# Designing a minibinder against L-2-amino-thiazoline-4-carboxylic acid hydrolase

The target is L-2-amino-thiazoline-4-carboxylic acid hydrolase from Eubacteriales.

Target sequence: MSSITNKASILDDEKANILRGAVGTRACWMALIYEEACKAGIGEEGEEIIRRAVRRYGQNQGADIKKALDDGNGSLDMEKFAQAFGSPVAVNAFEAEVTPEGEAKVDIEYHFCPLLKSWQDLGYDDETCMKLCDMAMEGDRNMAKGMGLGFELTDTIANGCPTCRMSFYKE

Starting binder: GLKSNSDILIERGKGMTKDELADLLKFYLVADDDEEKIDEINNASFDELMDILKENAAMIAIYM

In silico complex, binder last:
Amino acid sequence: MSSITNKASILDDEKANILRGAVGTRACWMALIYEEACKAGIGEEGEEIIRRAVRRYGQNQGADIKKALDDGNGSLDMEKFAQAFGSPVAVNAFEAEVTPEGEAKVDIEYHFCPLLKSWQDLGYDDETCMKLCDMAMEGDRNMAKGMGLGFELTDTIANGCPTCRMSFYKE
Amino acid sequence: GLKSNSDILIERGKGMTKDELADLLKFYLVADDDEEKIDEINNASFDELMDILKENAAMIAIYM
Repeated sequence: MSSITNKASILDDEKANILRGAVGTRACWMALIYEEACKAGIGEEGEEIIRRAVRRYGQNQGADIKKALDDGNGSLDMEKFAQAFGSPVAVNAFEAEVTPEGEAKVDIEYHFCPLLKSWQDLGYDDETCMKLCDMAMEGDRNMAKGMGLGFELTDTIANGCPTCRMSFYKE
Repeated sequence: GLKSNSDILIERGKGMTKDELADLLKFYLVADDDEEKIDEINNASFDELMDILKENAAMIAIYM
């Protein structure tokens, strides 16, 4: 019996639903690749391969963002990052709150996770969803690294928390 | 190394029609009830739309 609550309240936003679908399909591929690795008896190797791929993609995204949002002094413009990360479609898709704290950090809270929703719809149990979520978070951890930022993840819906809570911050 | 995702998106934008580029930018950057911004994008030239894309490509690419 699942102890996870992951239910969208914004149901009729066409753009949010398109984005949720695209993100969800990506999540499904990751989960199925992991499952096939486990069936083949190489689940630990499969997990590491997936983490490496997600890590590399995330770091490339972060480097790209840093180049685009440089404040003119070799530092990331955190206000611009918060505005772009909290775009209207992303906010509705994840039911997100994105809050800059000056140039020191950006706090993010997701009330709905489309990746987790897709794993739940495929029928994975809570333990597997928790693992898949952690694997996907390699993207965010390494996007922060690519931006030259610290990253903190304190809560995830996949671990039974009411929301996901994370921050990107300057060290 | 691989081309950056923003560079890929910018090259794709060069091959779009004005209407396709406007639709892409409205999808990622504009709230549905922001009539002023919607009108701004709908009336922009292709070159103006490409400038907006170049400024926002890295962030748009996160969700693609």

Every structure and binding effect here comes from calculation, not from experiment.

## Polar contacts at the target's Lys15 and Tyr57

What does D32G do to a binder loop whose Asp32 forms a salt bridge with the target's Lys15, near its Asp13? Predicted affinity is lower. Glycine makes no lasting contact, which suggests the bridge is worth more than any relief from the neighboring negative charge.

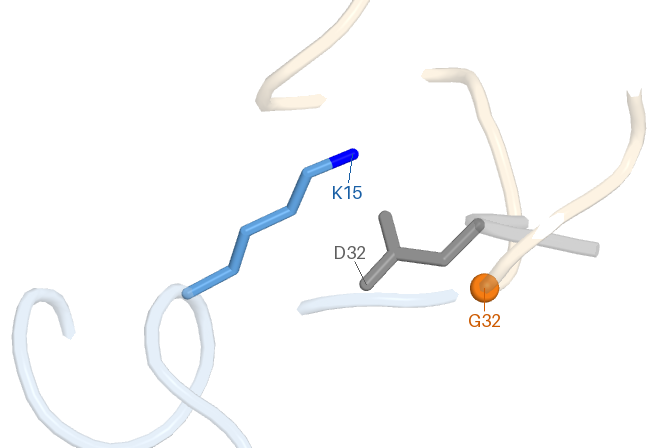
D32G beside the target's Lys15, with the old side chain in gray, the new in orange and the target in blue. Each close-up shows one of several predicted models, with close polar atoms joined by dashes; the description keeps to bonds found in a majority of the models.

How about N5S+K26E, where the binder's Asn5 hydrogen-bonds to the target's Tyr57, and binder Lys26 has a backbone hydrogen bond with target Lys15? The prediction hardly moves, so neither swap is kept. Both bonds survive, probably because serine is also polar and a backbone bond can tolerate a reversed side-chain charge.

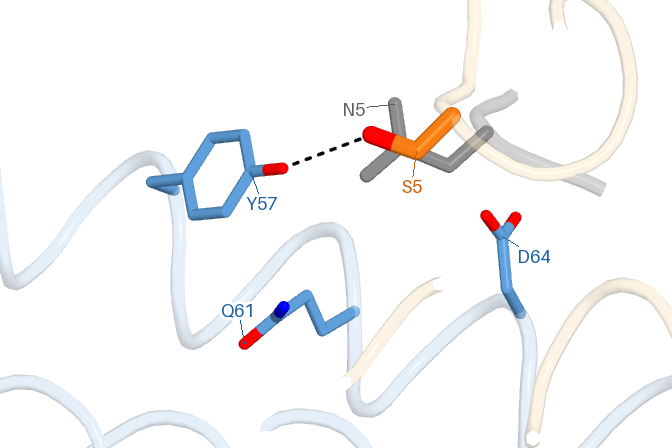
N5S with the target's Tyr57, Gln61 and Asp64.

## Helix 4 and the loop at position 31

What happens with A58R+Y63N in the binder's helix 4? Ala58 rests against the target's Asp64 and Ile65, while Tyr63 touches target Leu19 and Ala90 and hydrogen-bonds to the backbone of Phe85. The mutant is predicted to bind much worse. It has no reliable placement on the target, so crowding by arginine and loss of the aromatic ring are only possible explanations.

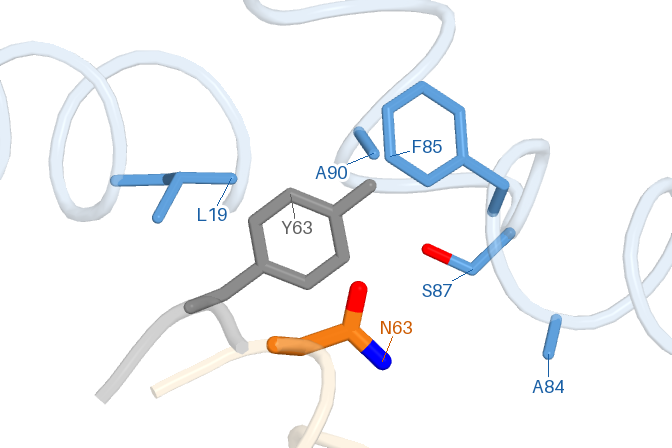
Y63N with the target's Leu19, Phe85 and Ala90.

How does I62K fare, given that Ile62 lies against the target's Ile65, Phe85 and Met143? It comes out about level in the prediction and is not kept. Lysine still touches Met143, and adds contact with target Gln61, a backbone hydrogen bond with Arg26 and a salt bridge to Asp140. These polar gains may offset the lost hydrophobic packing.

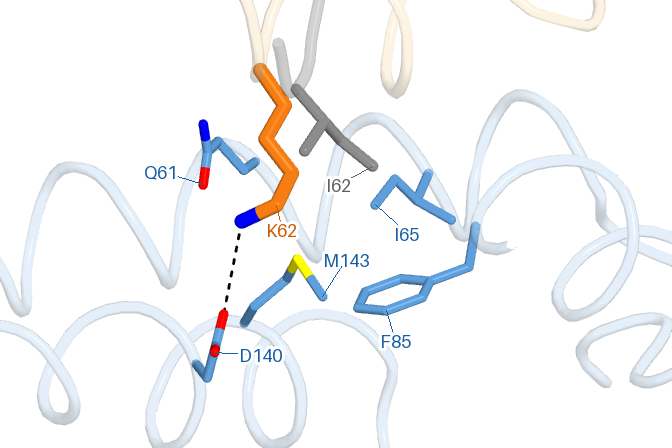
I62K among the target's Ile65, Phe85, Asp140 and Met143.

What about A31D+M59T? Ala31 touches the target's Pro88, and Met59 sits in a hydrophobic pocket of target Ile65, Leu69, Phe81, Ala84 and Phe85. The calculation disfavors the pair. Asp31 still meets Pro88, but the short threonine loses Ile65 and both phenylalanines. An underfilled pocket is a likely cost, though the new charge may contribute.

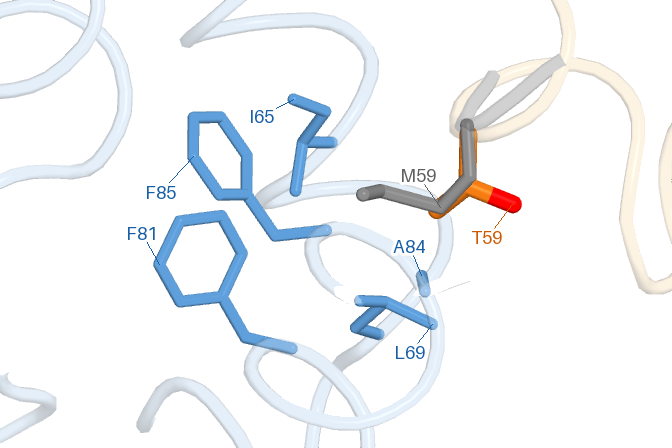
M59T with the target's Ile65, Leu69, Phe81, Ala84 and Phe85.

Where does A31W+Y63M land, changing the alanine at the target's Pro88 and the tyrosine at its Leu19 and Ala90? Far behind the starting design in the prediction. No trustworthy bound arrangement emerges, and either the bulk at 31 or the missing ring at 63 could be responsible.

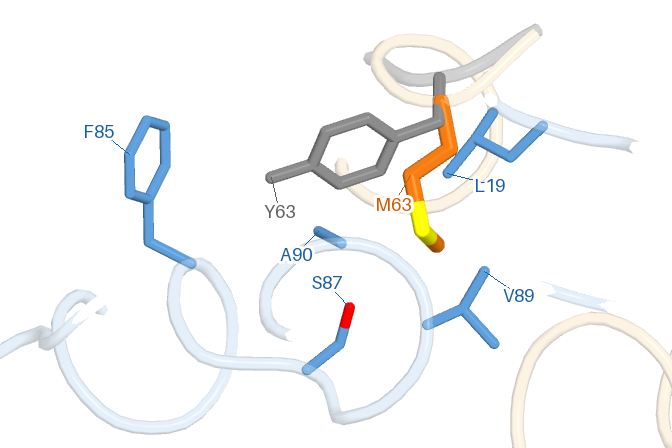
Y63M near the target's Leu19, Phe85 and Ala90.

What if A31Y alone replaces the alanine touching the target's Pro88? This mutant is predicted to bind worse. Its position on the target is uncertain, but the single swap suggests that this loop site has little room for a large ring.

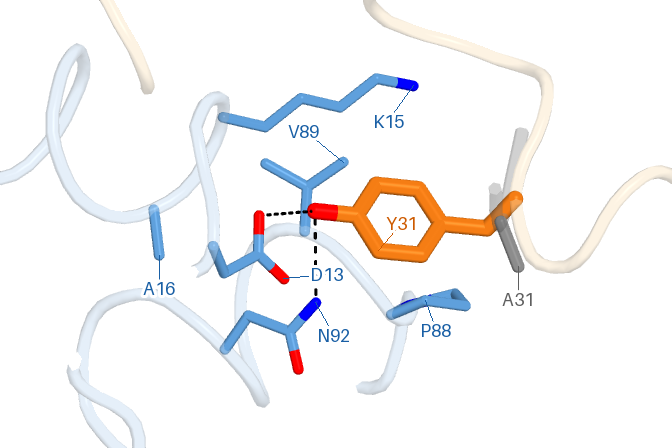
A31Y with the target's Lys15, Pro88 and Val89.

## Around the target's Lys15 and Asp64

Does K26Q matter, when Lys26 meets the target's Lys15 through a backbone hydrogen bond? Predicted affinity is essentially unchanged, and the starting design stays. Glutamine makes the same bond, as glutamate did, so the side chain seems to count for little.

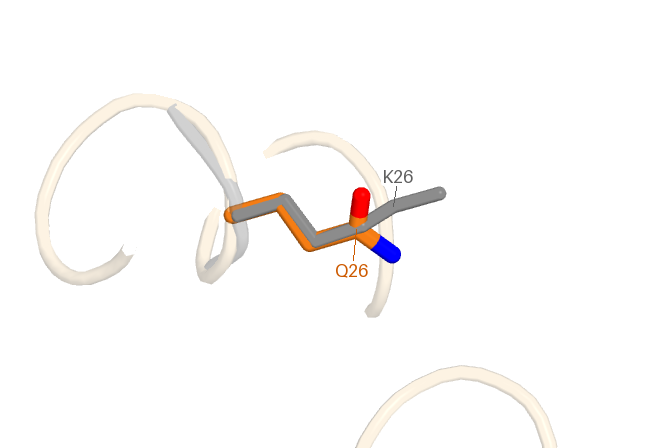
K26Q, with no target residue near enough to draw.

What comes of S6A+D32L, which replaces a serine hydrogen-bonded to the target's Asp64 and the aspartate paired with its Lys15? The mutant comes out behind in the prediction. Ala6 touches Asp64 and makes a backbone bond with it, while Leu32 leans on Lys15 without a charge to offer. Losing the salt bridge would explain both this result and D32G, although S6A may share the blame.

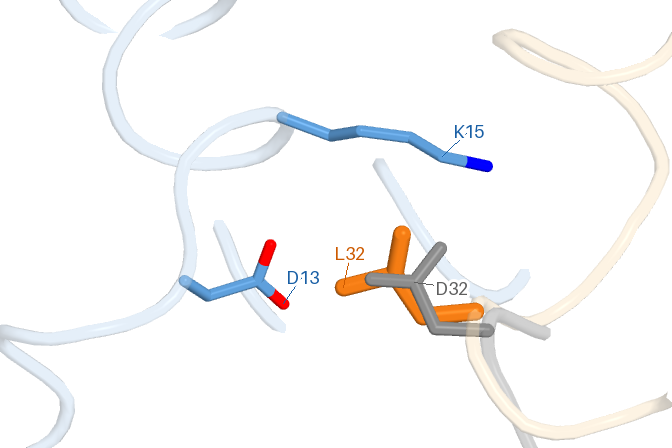
D32L beside the target's Asp13 and Lys15.

## The hydrophobic pocket and its neighbors

How does M59F play out where methionine meets the target's Ile65, Leu69, Phe81, Ala84 and Phe85? Predicted affinity is higher, making this the best design so far. Phe59 touches the same residues, and the binder's Glu55 gains a salt bridge to target Lys80. A rigid aromatic ring plausibly fits this phenylalanine-lined pocket better than a flexible chain.

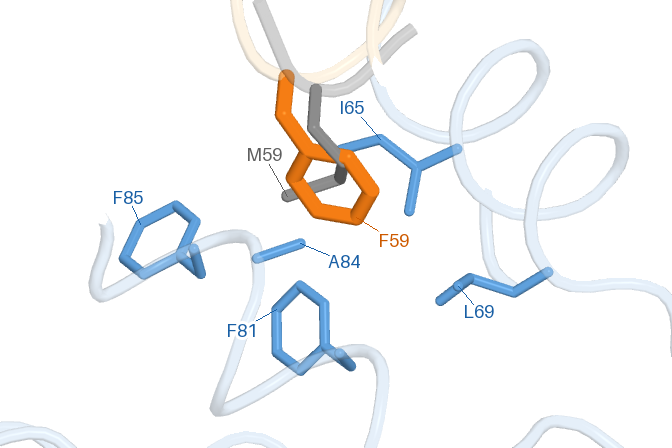
M59F among the target's Ile65, Leu69, Phe81, Ala84 and Phe85.

With Phe59 now in that pocket and the binder's Phe27 against target Lys15 and Ile18, what does F27K+F59L do? It is strongly disfavored by the calculation. The complex cannot be modelled with confidence. Lysine may be repelled by Lys15 and leucine may fill the pocket less well, but the two effects cannot be separated.

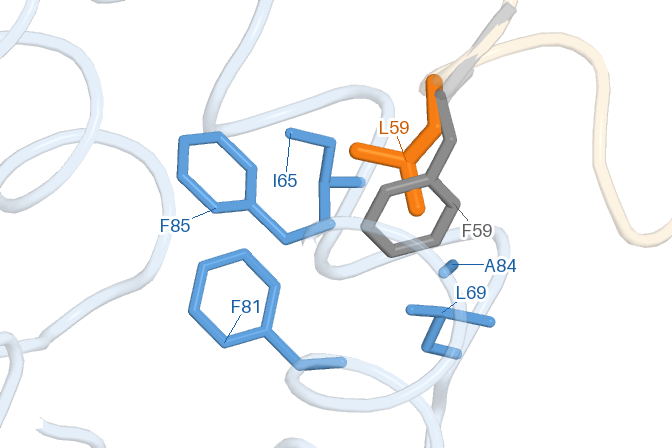
F59L with the target's Ile65, Phe81 and Phe85.

And E55L+Y63S, where Glu55 pairs with the target's Lys80 and Tyr63 now touches target Leu19, Ala90 and Phe94? Predicted affinity is far lower than for the best design so far. Leu55 trades the salt bridge for contact with target Leu69, and Ser63 reaches only Leu19. Both the lost charge pair and the reduced packing probably hurt.

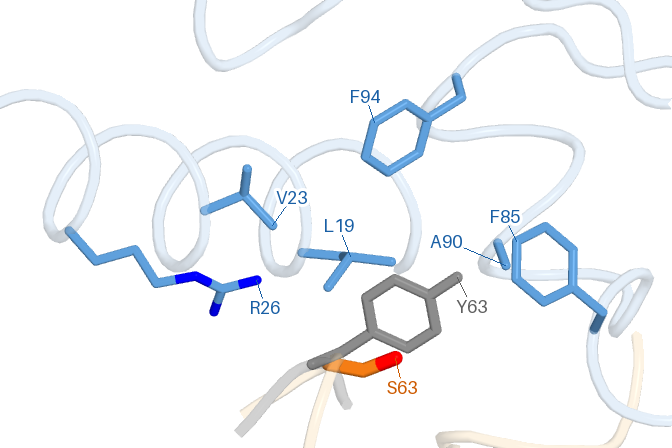
Y63S with the target's Leu19, Ala90 and Phe94.

What follows from L2R+I62A? Leu2 has no stable target contact, while Ile62 touches the target's Phe85 and Met143 and has a backbone hydrogen bond with its Arg26. The mutant comes out ahead in the prediction and becomes the best design so far. Ala62 keeps only the backbone bond, and Arg2 sits near the target's like-charged Arg56, so these contacts do not explain the gain. Helix 4 may settle differently, since its Ala58 gains a backbone bond with target Gln61 and its Glu55 reaches target Leu69.

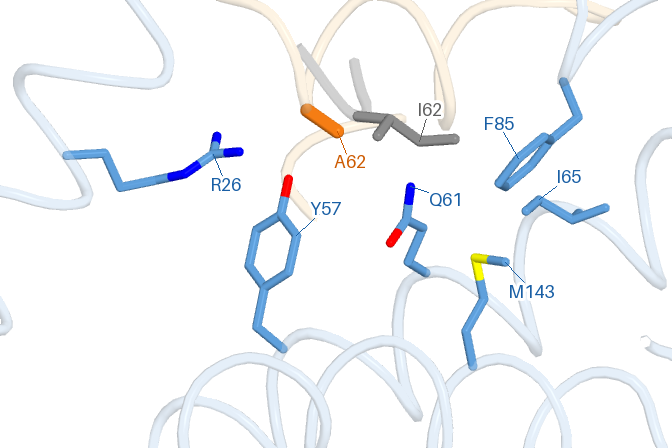
I62A with the target's Arg26, Gln61, Phe85 and Met143.

From there, what is the effect of A61L+A62V, with Ala61 just grazing the target's Tyr57 and Ala62 bonded through its backbone to target Arg26? The pair is predicted to bind much worse. Leu61 makes a backbone bond with target Gln61 and Val62 touches target Met143, but the binder's newly gained Glu55 and Ala58 contacts vanish. The added bulk may shift the helix, although position 62 has accommodated larger residues than valine.

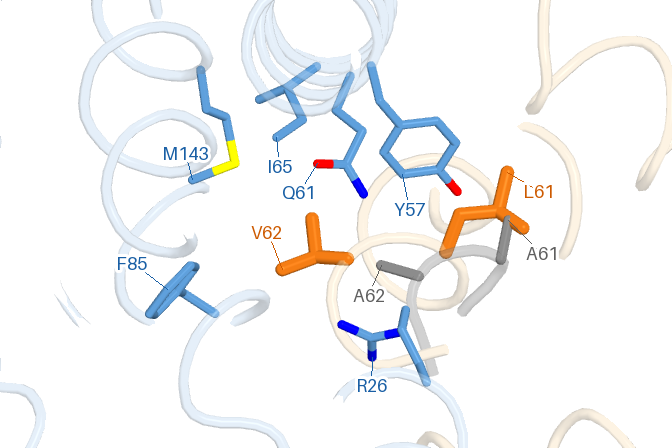
A61L+A62V near the target's Arg26, Tyr57, Gln61 and Met143.

How does A31D+F59W compare, changing the alanine on the target's Pro88 and the ring against its Ile65, Phe81, Ala84 and Phe85? It falls far behind in the prediction. Both new residues keep the same partners, so the contacts give no clear reason. Tryptophan may be too large, or aspartate may be costly beside the nonpolar proline.

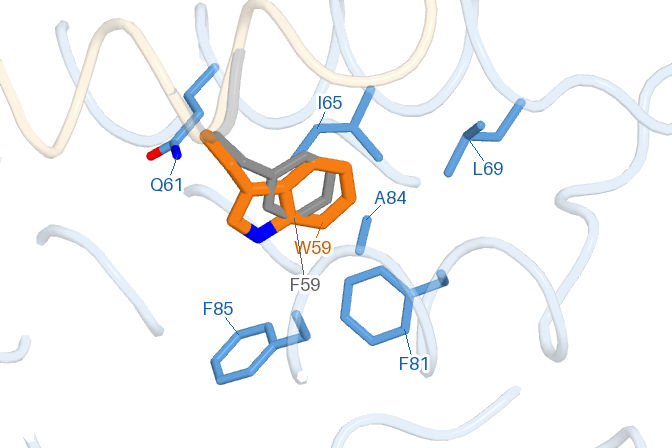
F59W among the target's Ile65, Phe81, Ala84 and Phe85.

What of A62Y+Y63L, given Ala62's backbone bond to the target's Arg26 and Tyr63's contact with target Leu19 and Ala90? The calculation disfavors it heavily. Tyr62 reaches target Gln61, Phe85 and Met143, but Leu63 loses Leu19 and the binder's Glu55 loses its salt bridge. A ring at 62 apparently cannot stand in for one at 63.

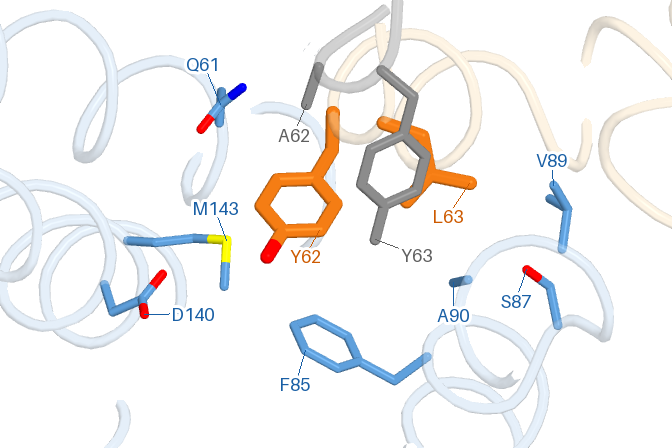
A62Y+Y63L with the target's Gln61, Phe85, Ala90 and Met143.

## The edges of the interface

What does L29I+M64V change, when Leu29 only brushes the target's Ser87 and Pro88, and the binder's Met64 only brushes target Ala22? Predicted affinity is lower. Ile29 keeps its light touch, Val64 has no steady partner, and the binder's Asn5 loses packing against target Tyr57. Such small differences leave the cause unclear.

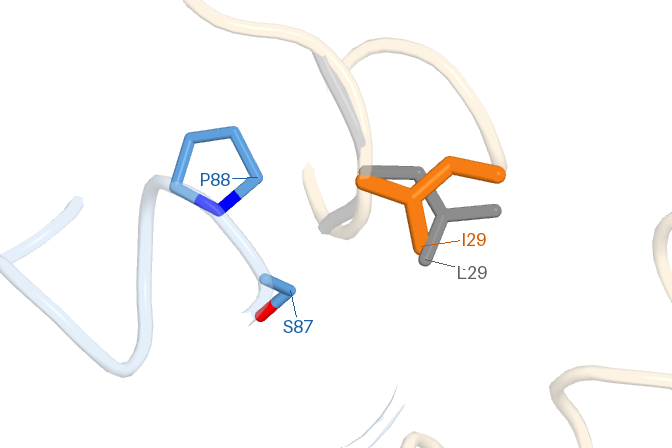
L29I beside the target's Ser87 and Pro88.

How does S4T+D7E fare, where Ser4 hydrogen-bonds to the target's Asp64 and Asp7 has no lasting contact? It is favored by the calculation, and both swaps are kept. Thr4 retains the bond and also nestles against target Asn60 and Asp64. Glu7 brings a like charge near Asp64, so threonine's extra methyl group is the likelier benefit, though neither swap is tested alone.

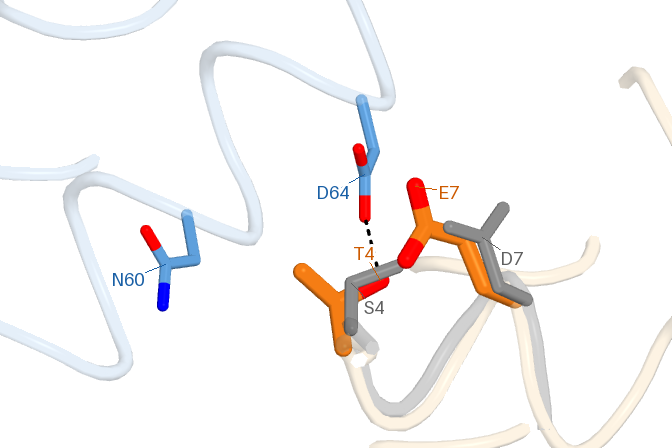
S4T+D7E with the target's Asn60 and Asp64.

## The whole interface

The best design overall carries L2R+S4T+D7E+M59F+I62A. It is predicted to bind far better than the starting binder, and its interface is modelled with confidence.

Final sequence: GRKTNSEILIERGKGMTKDELADLLKFYLVADDDEEKIDEINNASFDELMDILKENAAFIAAYM

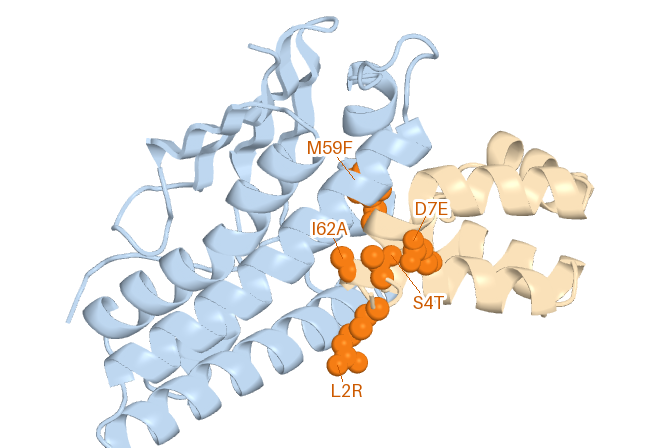
The final complex, with the target in pale blue, the binder in pale orange and the changed side chains as orange spheres.

The predictions favor a binder anchored by aromatic residues on helix 4. Phe59, against the target's Ile65, Phe81, Ala84 and Phe85, is the only gain traced to a single swap. Binder Tyr63 covers target Leu19 and Ala90, and every mutant replacing it falls far behind, though each also carries a second swap. Paired swaps likewise support keeping binder Phe27 by target Lys15 and Ile18, and alanines at binder positions 61 and 62.

Around that core, the calculation favors acidic side chains at binder positions 32 and, less certainly, 55, facing the target's Lys15 and Lys80. Small hydrogen-bonding residues at binder positions 4 to 6 suit target Tyr57 and Asp64, while binder position 26 accepts varied polar side chains. The predictions argue against a large ring at 31, removing the charge at 32 and giving up tyrosine at 63. Threonine, leucine and tryptophan at 59 appear only in disfavored pairs, leaving phenylalanine the best-supported choice for the pocket.